Q: What surface of the target does this binder cover?

A: A patch of beta strands and adjoining loops on large ribosomal subunit protein bL21 from a Chloroflexota bacterium. The 77-residue minibinder lays its first two helices across it. Every structure and binding outcome here is computed, with no experimental measurement behind it.

Q: The target sequence is: MGYAVFATGGKQYRVSPGDVIEVDRLDAEASGSMTFADVLLVSDEDGVHVGQPTVDGASVEASVLEHVRGRKIRIFTYRASKRRRRRMGHRQELTRVRIDSISAQPA

The starting binder is: GFERLVDQALRMARRHVPEVDSLRALEQARRRYLFVADVIADDALEKTRGGARRARIRRLHRALLRQLRRLFEEKAQ

Predicted complex (target, then binder):
């Protein structure tokens, strides 16, 4: 059982099968599956394989569990004018996924 | 060994970073390659016993980070 690093939404995630992570909101249906192909690194029993720039033939299979709204981002907002009423309530849009498997097959 | 992974991470970044065409893309590349650099170092340290060997890994990791940062700074100019 190894791990992989993949990138999505401009962020990187180190994962192993069975992990549940929250990534930036995806346009996938809840209860659907996703394949992450931008795999930067795979570690298995043979060692660490670094992509050039990605690991060819590698993918991370995941199940979309739900789309959630994250914790409100605390934004320091300096208001210079009373003309603007506060309508600030910012929450990260996230997708919770379970990592099902990591594939590292040669292309 | 760990030295080969360092060389691969640098080659990866040196191919990609000159081709980015925006500040956003540069920041994304910066995060990507610094993340990879940390992962390979952590993996090597978990597998390595002995103070001298671990110290060498830490030295190589710091050198990798410096070279990556220099690459990002040169592109930003």
């Amino acid at each position: 059982m190894g791990y992989a690093v993949f990138a999505t939404g401009g962020k990187q995630y180190r994962v192993s099968p069975g992990d549940v992570i929250e990534v930036d909101r995806l346009d996938a249906e809840a209860s659907g599956s996703m394949t992450f192909a931008d795999v930067l690194l795979v570690s298995d029993e043979d060692g660490v394989h670094v992509g050039q720039p990605t690991v060819d033939g590698a993918s991370v299979e995941a199940s979309v569990l739900e789309h959630v709204r994250g914790r409100k981002i605390r934004i320091f907002t300096y208001r210079a004018s009373k003309r603007r009423r506060r309508r600030m309530g910012h929450r990260q849009e996230l997708t919770r996924v379970r990592i099902d498997s990591i594939s590292a097959q040669p292309a | 060994g760990f030295e080969r992974l360092v060389d691969q991470a640098l080659r990866m970044a040196r191919r990609h970073v000159p081709e980015v065409d925006s500040l956003r893309a540069l920041e994304q590349a910066r995060r990507r390659y610094l993340f990879v650099a940390d992962v390979i170092a952590d993996d090597a340290l978990e597998k390595t016993r002995g103070g001298a060997r671990r110290a060498r890994i830490r030295r190589l990791h710091r050198a990798l980070l410096r070279q990556l940062r220099r690459l990002f700074e040169e592109k930003a100019q």

Each mutant carries swaps in the binder and faces the incumbent, the best design so far. Is R32Q+V39Y worth pursuing?

A: No, predicted binding is far worse. In helix 2, R32 pairs with target D38 and rests on target L40, while V39 nestles against target Y3, V5 and L41. The mutant has no reliably modelled placement, and neither swap can be blamed alone.

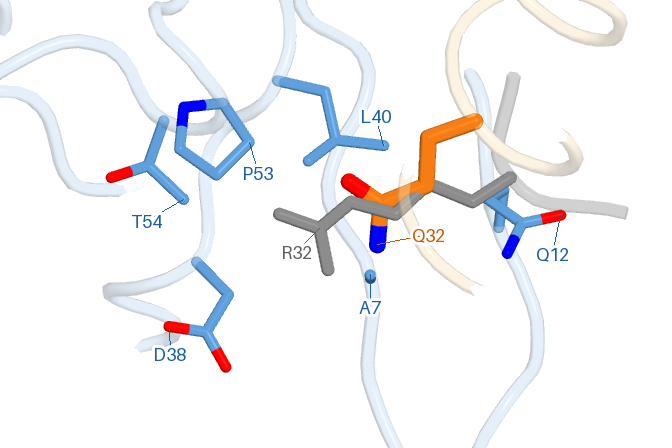
R32Q near target Q12, D38 and L40, with the old side chain gray, the new one orange and target residues blue. Throughout, dashed lines are the polar contacts of just the one model drawn; a bond that most other predictions lack is treated as absent in the text.

Q: Would F35M hurt binding?

A: Yes, it's predicted to hurt badly. F35, in helix 2, lies across target V5, Q12, Y13 and R14. Methionine leaves the docking uncertain, suggesting that a flexible chain cannot replace the broad, flat ring.

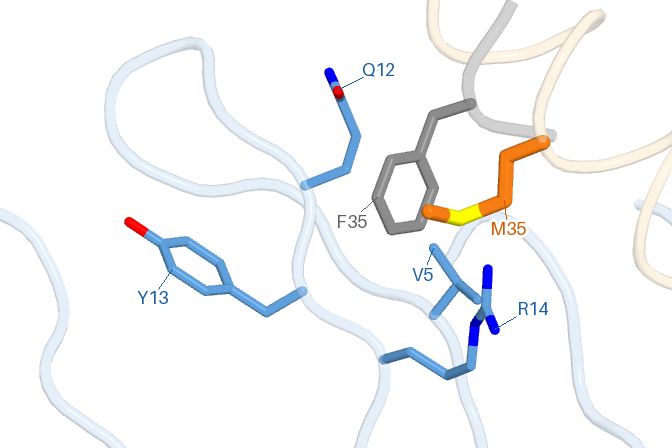
F35M near target V5, Q12, Y13 and R14.

Q: How would binding shift with R15M+Y33H?

A: It would probably strengthen, making this the incumbent. R15 in helix 1 gives up a hydrogen bond to the backbone of target Q52, and Y33 in helix 2 only grazes target P53. Neither replacement keeps a steady contact. Binder H16 gains target P53 and R32 gains target Q12, while other contacts lapse, so the cause is unclear.

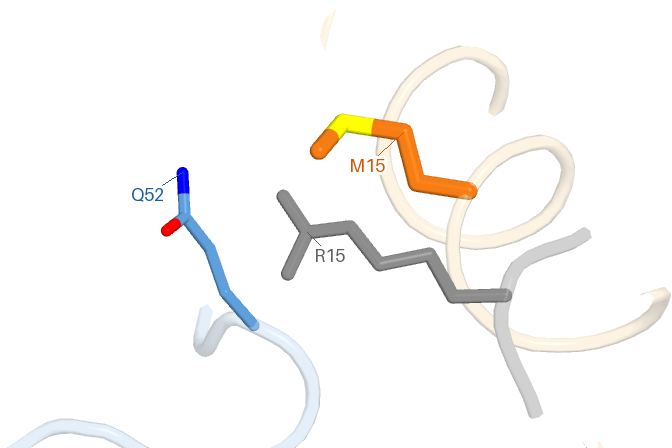
R15M near target Q52.

Q: What's the verdict on V39E?

A: Neutral, with predicted binding about the same, so valine stays. Glutamate loses target V5 but hydrogen-bonds to target Y3 and forms a salt bridge with target R14. Those polar gains may offset the lost hydrophobic packing.

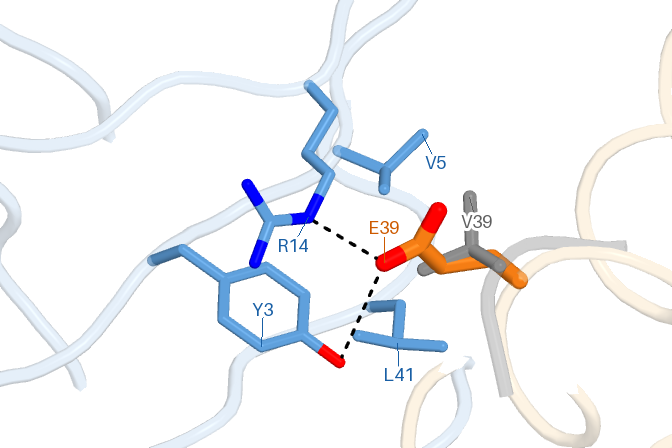
V39E near target Y3, V5 and R14.

Q: Does L5Q leave the target bound more firmly?

A: No, much less firmly in the prediction. Leucine and glutamine both reach target V48 from helix 1, but a polar amide is presumably a poor partner for that greasy side chain.

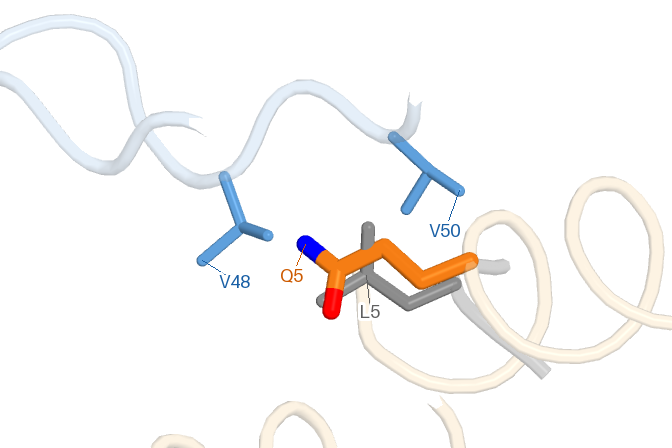
L5Q near target V48 and V50.

Q: Is Q8N+V36L worth pursuing?

A: No, it's expected to bind worse. In helix 1, the shorter asparagine loses glutamine's contact with target V50. In helix 2, leucine adds target V5 and L41 to valine's contact with L40. More contacts need not mean a better fit, though either swap could be responsible.

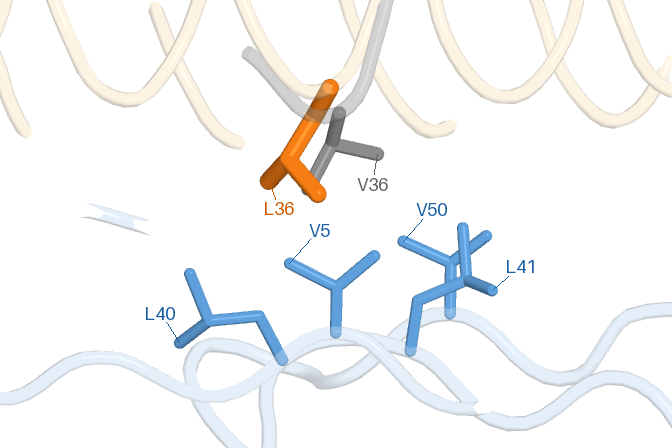
V36L near target V5, L40 and L41.

Q: Would I40R hurt?

A: Yes, the predicted loss is large. Binder I40, in helix 2, just brushes target L41 and V48. Arginine presses on L41, while binder L5, Q8 and H16 lose their target contacts. A long, charged chain in this hydrophobic spot may dislodge helix 1.

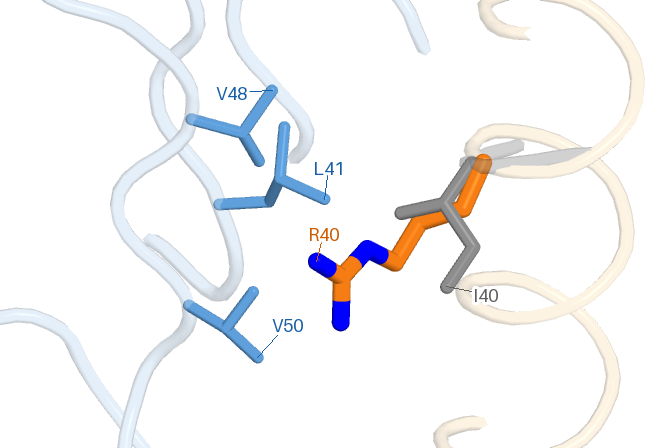
I40R near target L41, V48 and V50.

Q: How would binding shift with R32V?

A: It would likely weaken. Valine still touches target Q12 and L40, but loses the salt bridge to target D38 and offers no polar bond in exchange, which may be the cost.

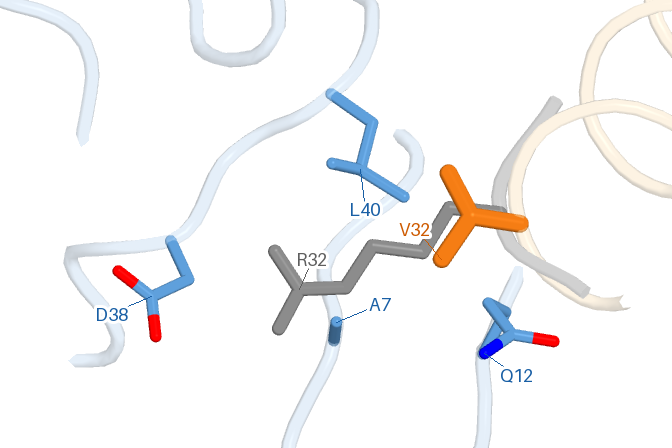
R32V near target Q12, D38 and L40.

Q: What's the verdict on V39W?

A: Strongly unfavourable in the prediction. Valine fits against target Y3, V5 and R14, whereas tryptophan yields no dependable bound arrangement. Together with the earlier mutant containing V39Y, this suggests too little room for a large ring.

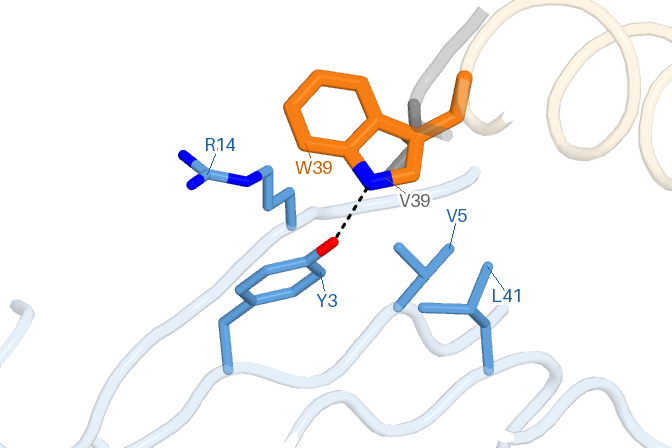
V39W near target Y3, V5, R14 and L41.

Q: Does R32H hold the target more firmly than the incumbent does?

A: No, its computed hold is far weaker. Histidine keeps target L40 but loses target Q12 and the D38 salt bridge. Its rigid ring may be badly placed to make a substitute polar bond.

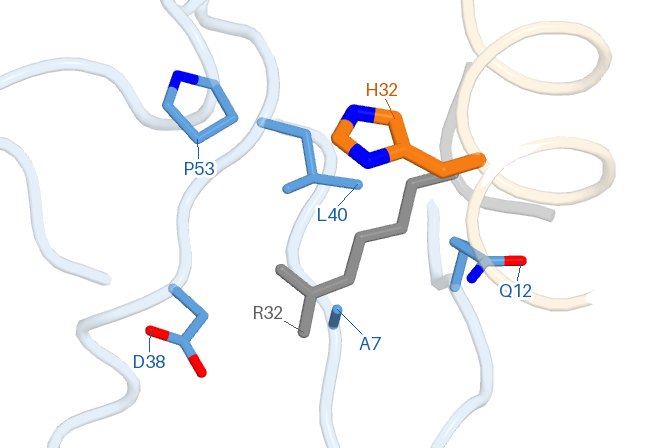
R32H near target Q12, D38 and L40.

Q: Is D43K worth pursuing?

A: No, modelled binding is much worse. Both side chains touch target Y3 from helix 2, but lysine brings a positive charge close to target R14. Repulsion plausibly contributes, at a spot that seems to suit aspartate.

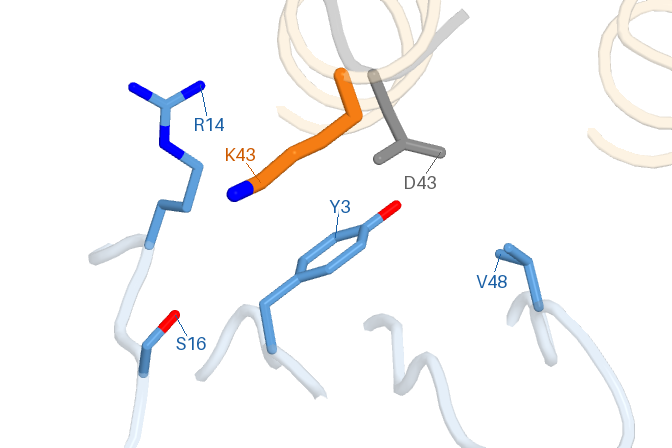
D43K near target Y3 and R14.

Q: Would K47R hurt?

A: Yes, it's predicted to. K47, further along helix 2, has no lasting target contact, and arginine merely skims target S43. The contacts don't explain this loss.

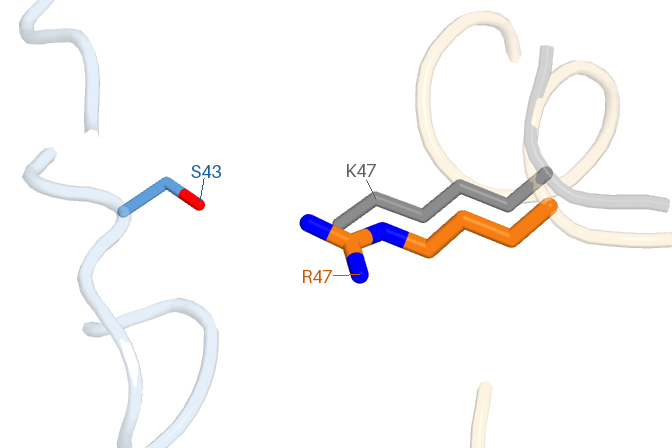
K47R near target S43.

Q: How would binding shift with F35R?

A: It would likely weaken sharply. Phenylalanine covers target V5, Q12 and Y13, while arginine retains only Q12. As with methionine, the missing aromatic face is a likely reason.

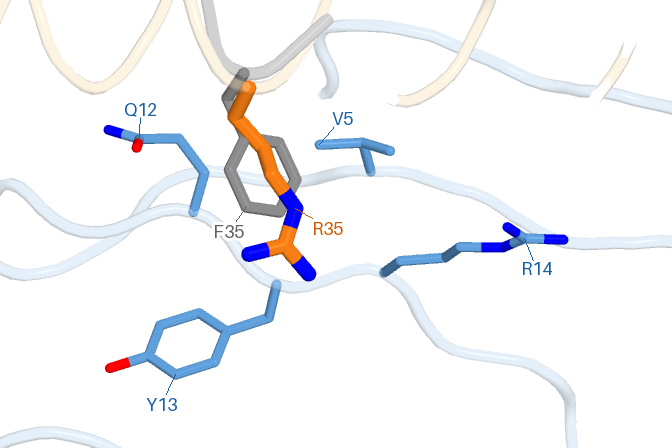
F35R near target V5, Q12, Y13 and R14.

Q: What's the verdict on D43L?

A: Unfavourable, with far weaker predicted binding. Leucine keeps target Y3 and adds target V48, while binder R32 loses target Q12. Since an uncharged replacement also suffers, aspartate itself seems valuable, perhaps because it can accept a hydrogen bond from Y3, as in the starting design.

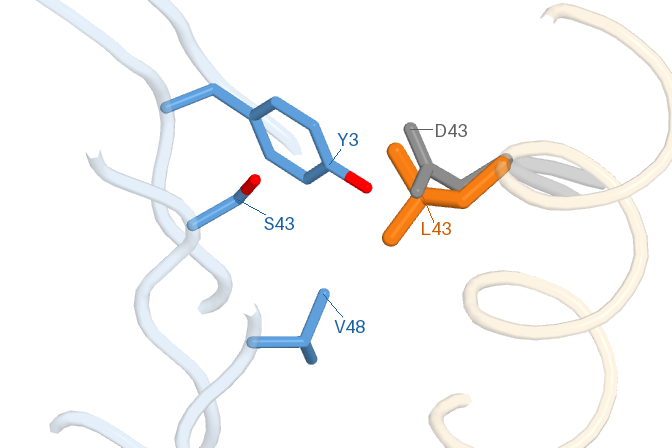
D43L near target Y3, S43 and V48.

Q: Does M12Y+V17F bind the target more firmly?

A: No, about as firmly in the prediction, so the incumbent stands. In helix 1, tyrosine adds target P53 to methionine's contact with Q52, and position 17 has no steady contact either way. Binder H16 loses target P53 and Q8 loses target V50, so gains and losses may cancel.

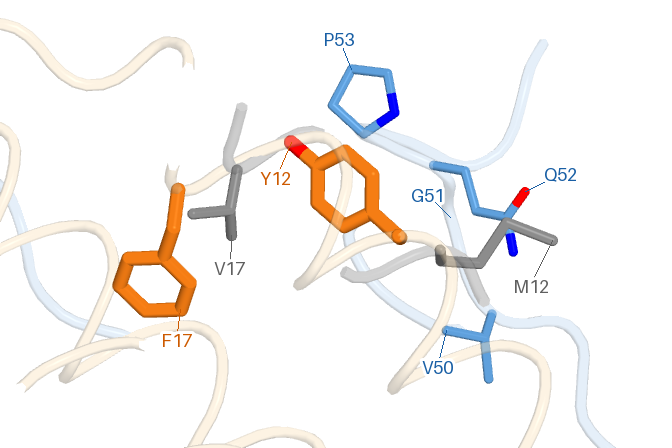
M12Y and V17F near target V50, Q52 and P53.

Q: Is R32N worth pursuing?

A: Yes, it's predicted to bind better and becomes the incumbent. Asparagine gives up the salt bridge to target D38, keeps target L40 and hydrogen-bonds to target Q12. Binder Q28 now touches target G10, and binder R31 hydrogen-bonds to that glycine's backbone. The salt bridge thus looks replaceable: this small amide makes a polar bond that valine and histidine don't, and may let helix 2 settle against the loop.

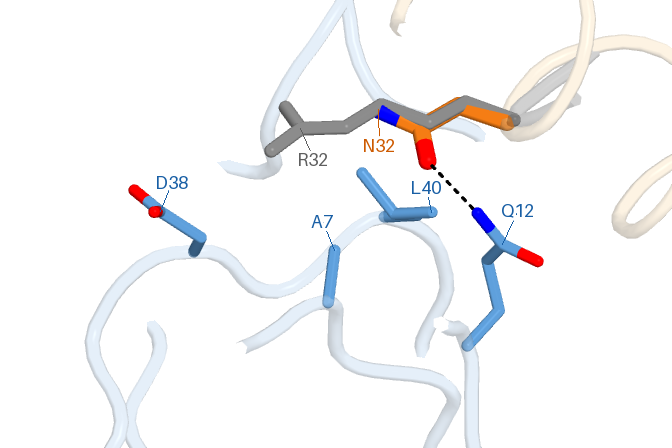
R32N near target Q12, D38 and L40.

Q: Would M12Y on its own hurt?

A: No, it should help, going by the prediction, and it's carried forward. Tyrosine keeps target Q52 and adds target V50, which binder Q8 releases. The ring probably covers this strand and loop better than methionine does. The earlier neutral mutant had both V17F and R32, so either could account for the difference.

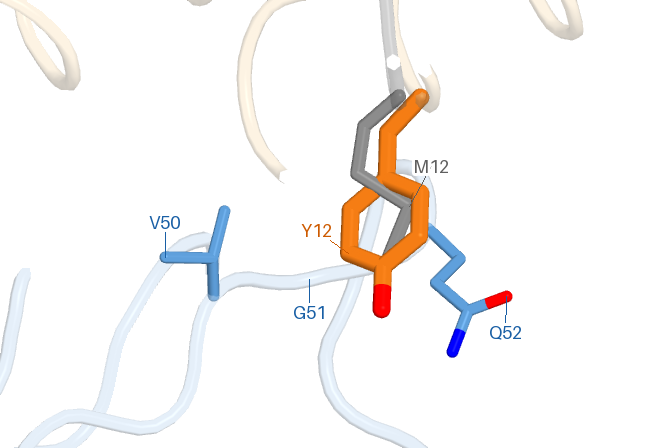
M12Y near target V50, G51 and Q52.

Q: How would binding shift with E74R?

A: It would probably not shift, so glutamate stays. Neither side chain engages the target from helix 3, which likely explains why reversing the charge matters little.

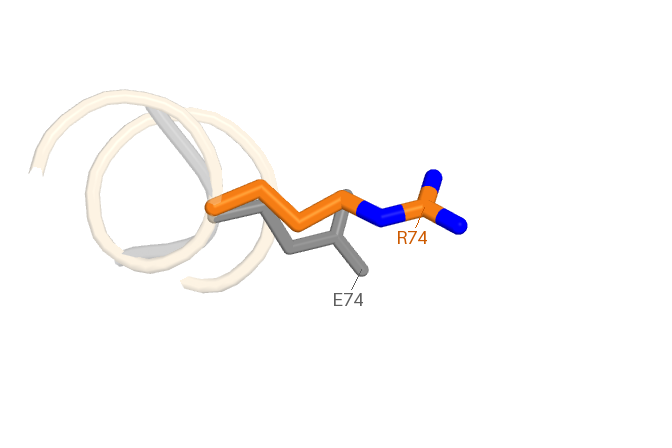
E74R, with no target residue close enough to draw.

Q: What's the verdict on Q28M?

A: Neutral, with computed binding about level, so glutamine stays. Both side chains rest on target G10 from helix 2, suggesting this contact doesn't depend on the amide.

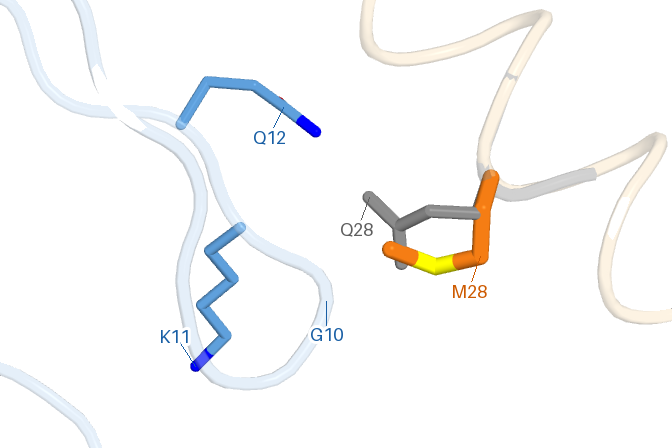
Q28M near target G10, K11 and Q12.

Q: Which design is best overall?

A: The one carrying M12Y+R15M+R32N+Y33H. Its interface is confidently modelled, and its predicted binding is far better than the starting binder's.

Its sequence is: GFERLVDQALRYARMHVPEVDSLRALEQARRNHLFVADVIADDALEKTRGGARRARIRRLHRALLRQLRRLFEEKAQ

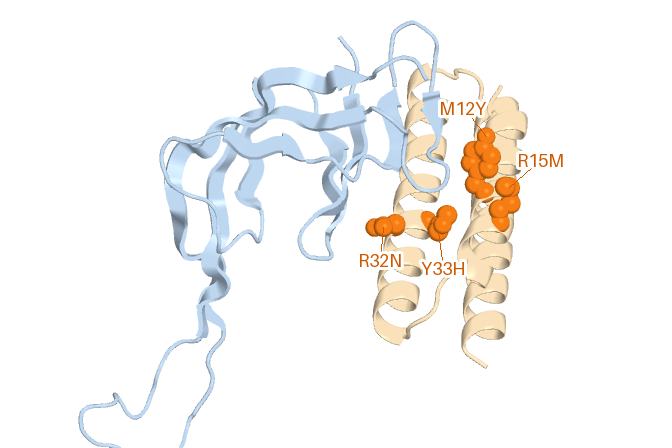
The final complex, with the target pale blue, the binder pale orange and the side chains that differ from the start as orange spheres.

Q: What does this target want from a binder?

A: The predictions favor a helix 2 with aromatic F35 over target V5, Q12 and Y13, compact V39 against target Y3, V5 and L41, and hydrophobic V36 and I40 alongside. Glutamate is tolerated at 39. Polar bonds flank this core: binder N32 to target Q12, R31 to the target G10 backbone, D43 to target Y3, and E46 in a salt bridge with target R14.

On helix 1, they favor hydrophobic L5 against target V48 and aromatic Y12 over target V50 and Q52, with H16 resting on target P53. M15 and H33 help as a pair, with their separate roles unresolved.

In the binder, the predictions argue against methionine or arginine at 35, large rings at 39, glutamine at 5, valine or histidine at 32, arginine at 40 or 47, and lysine or leucine at 43.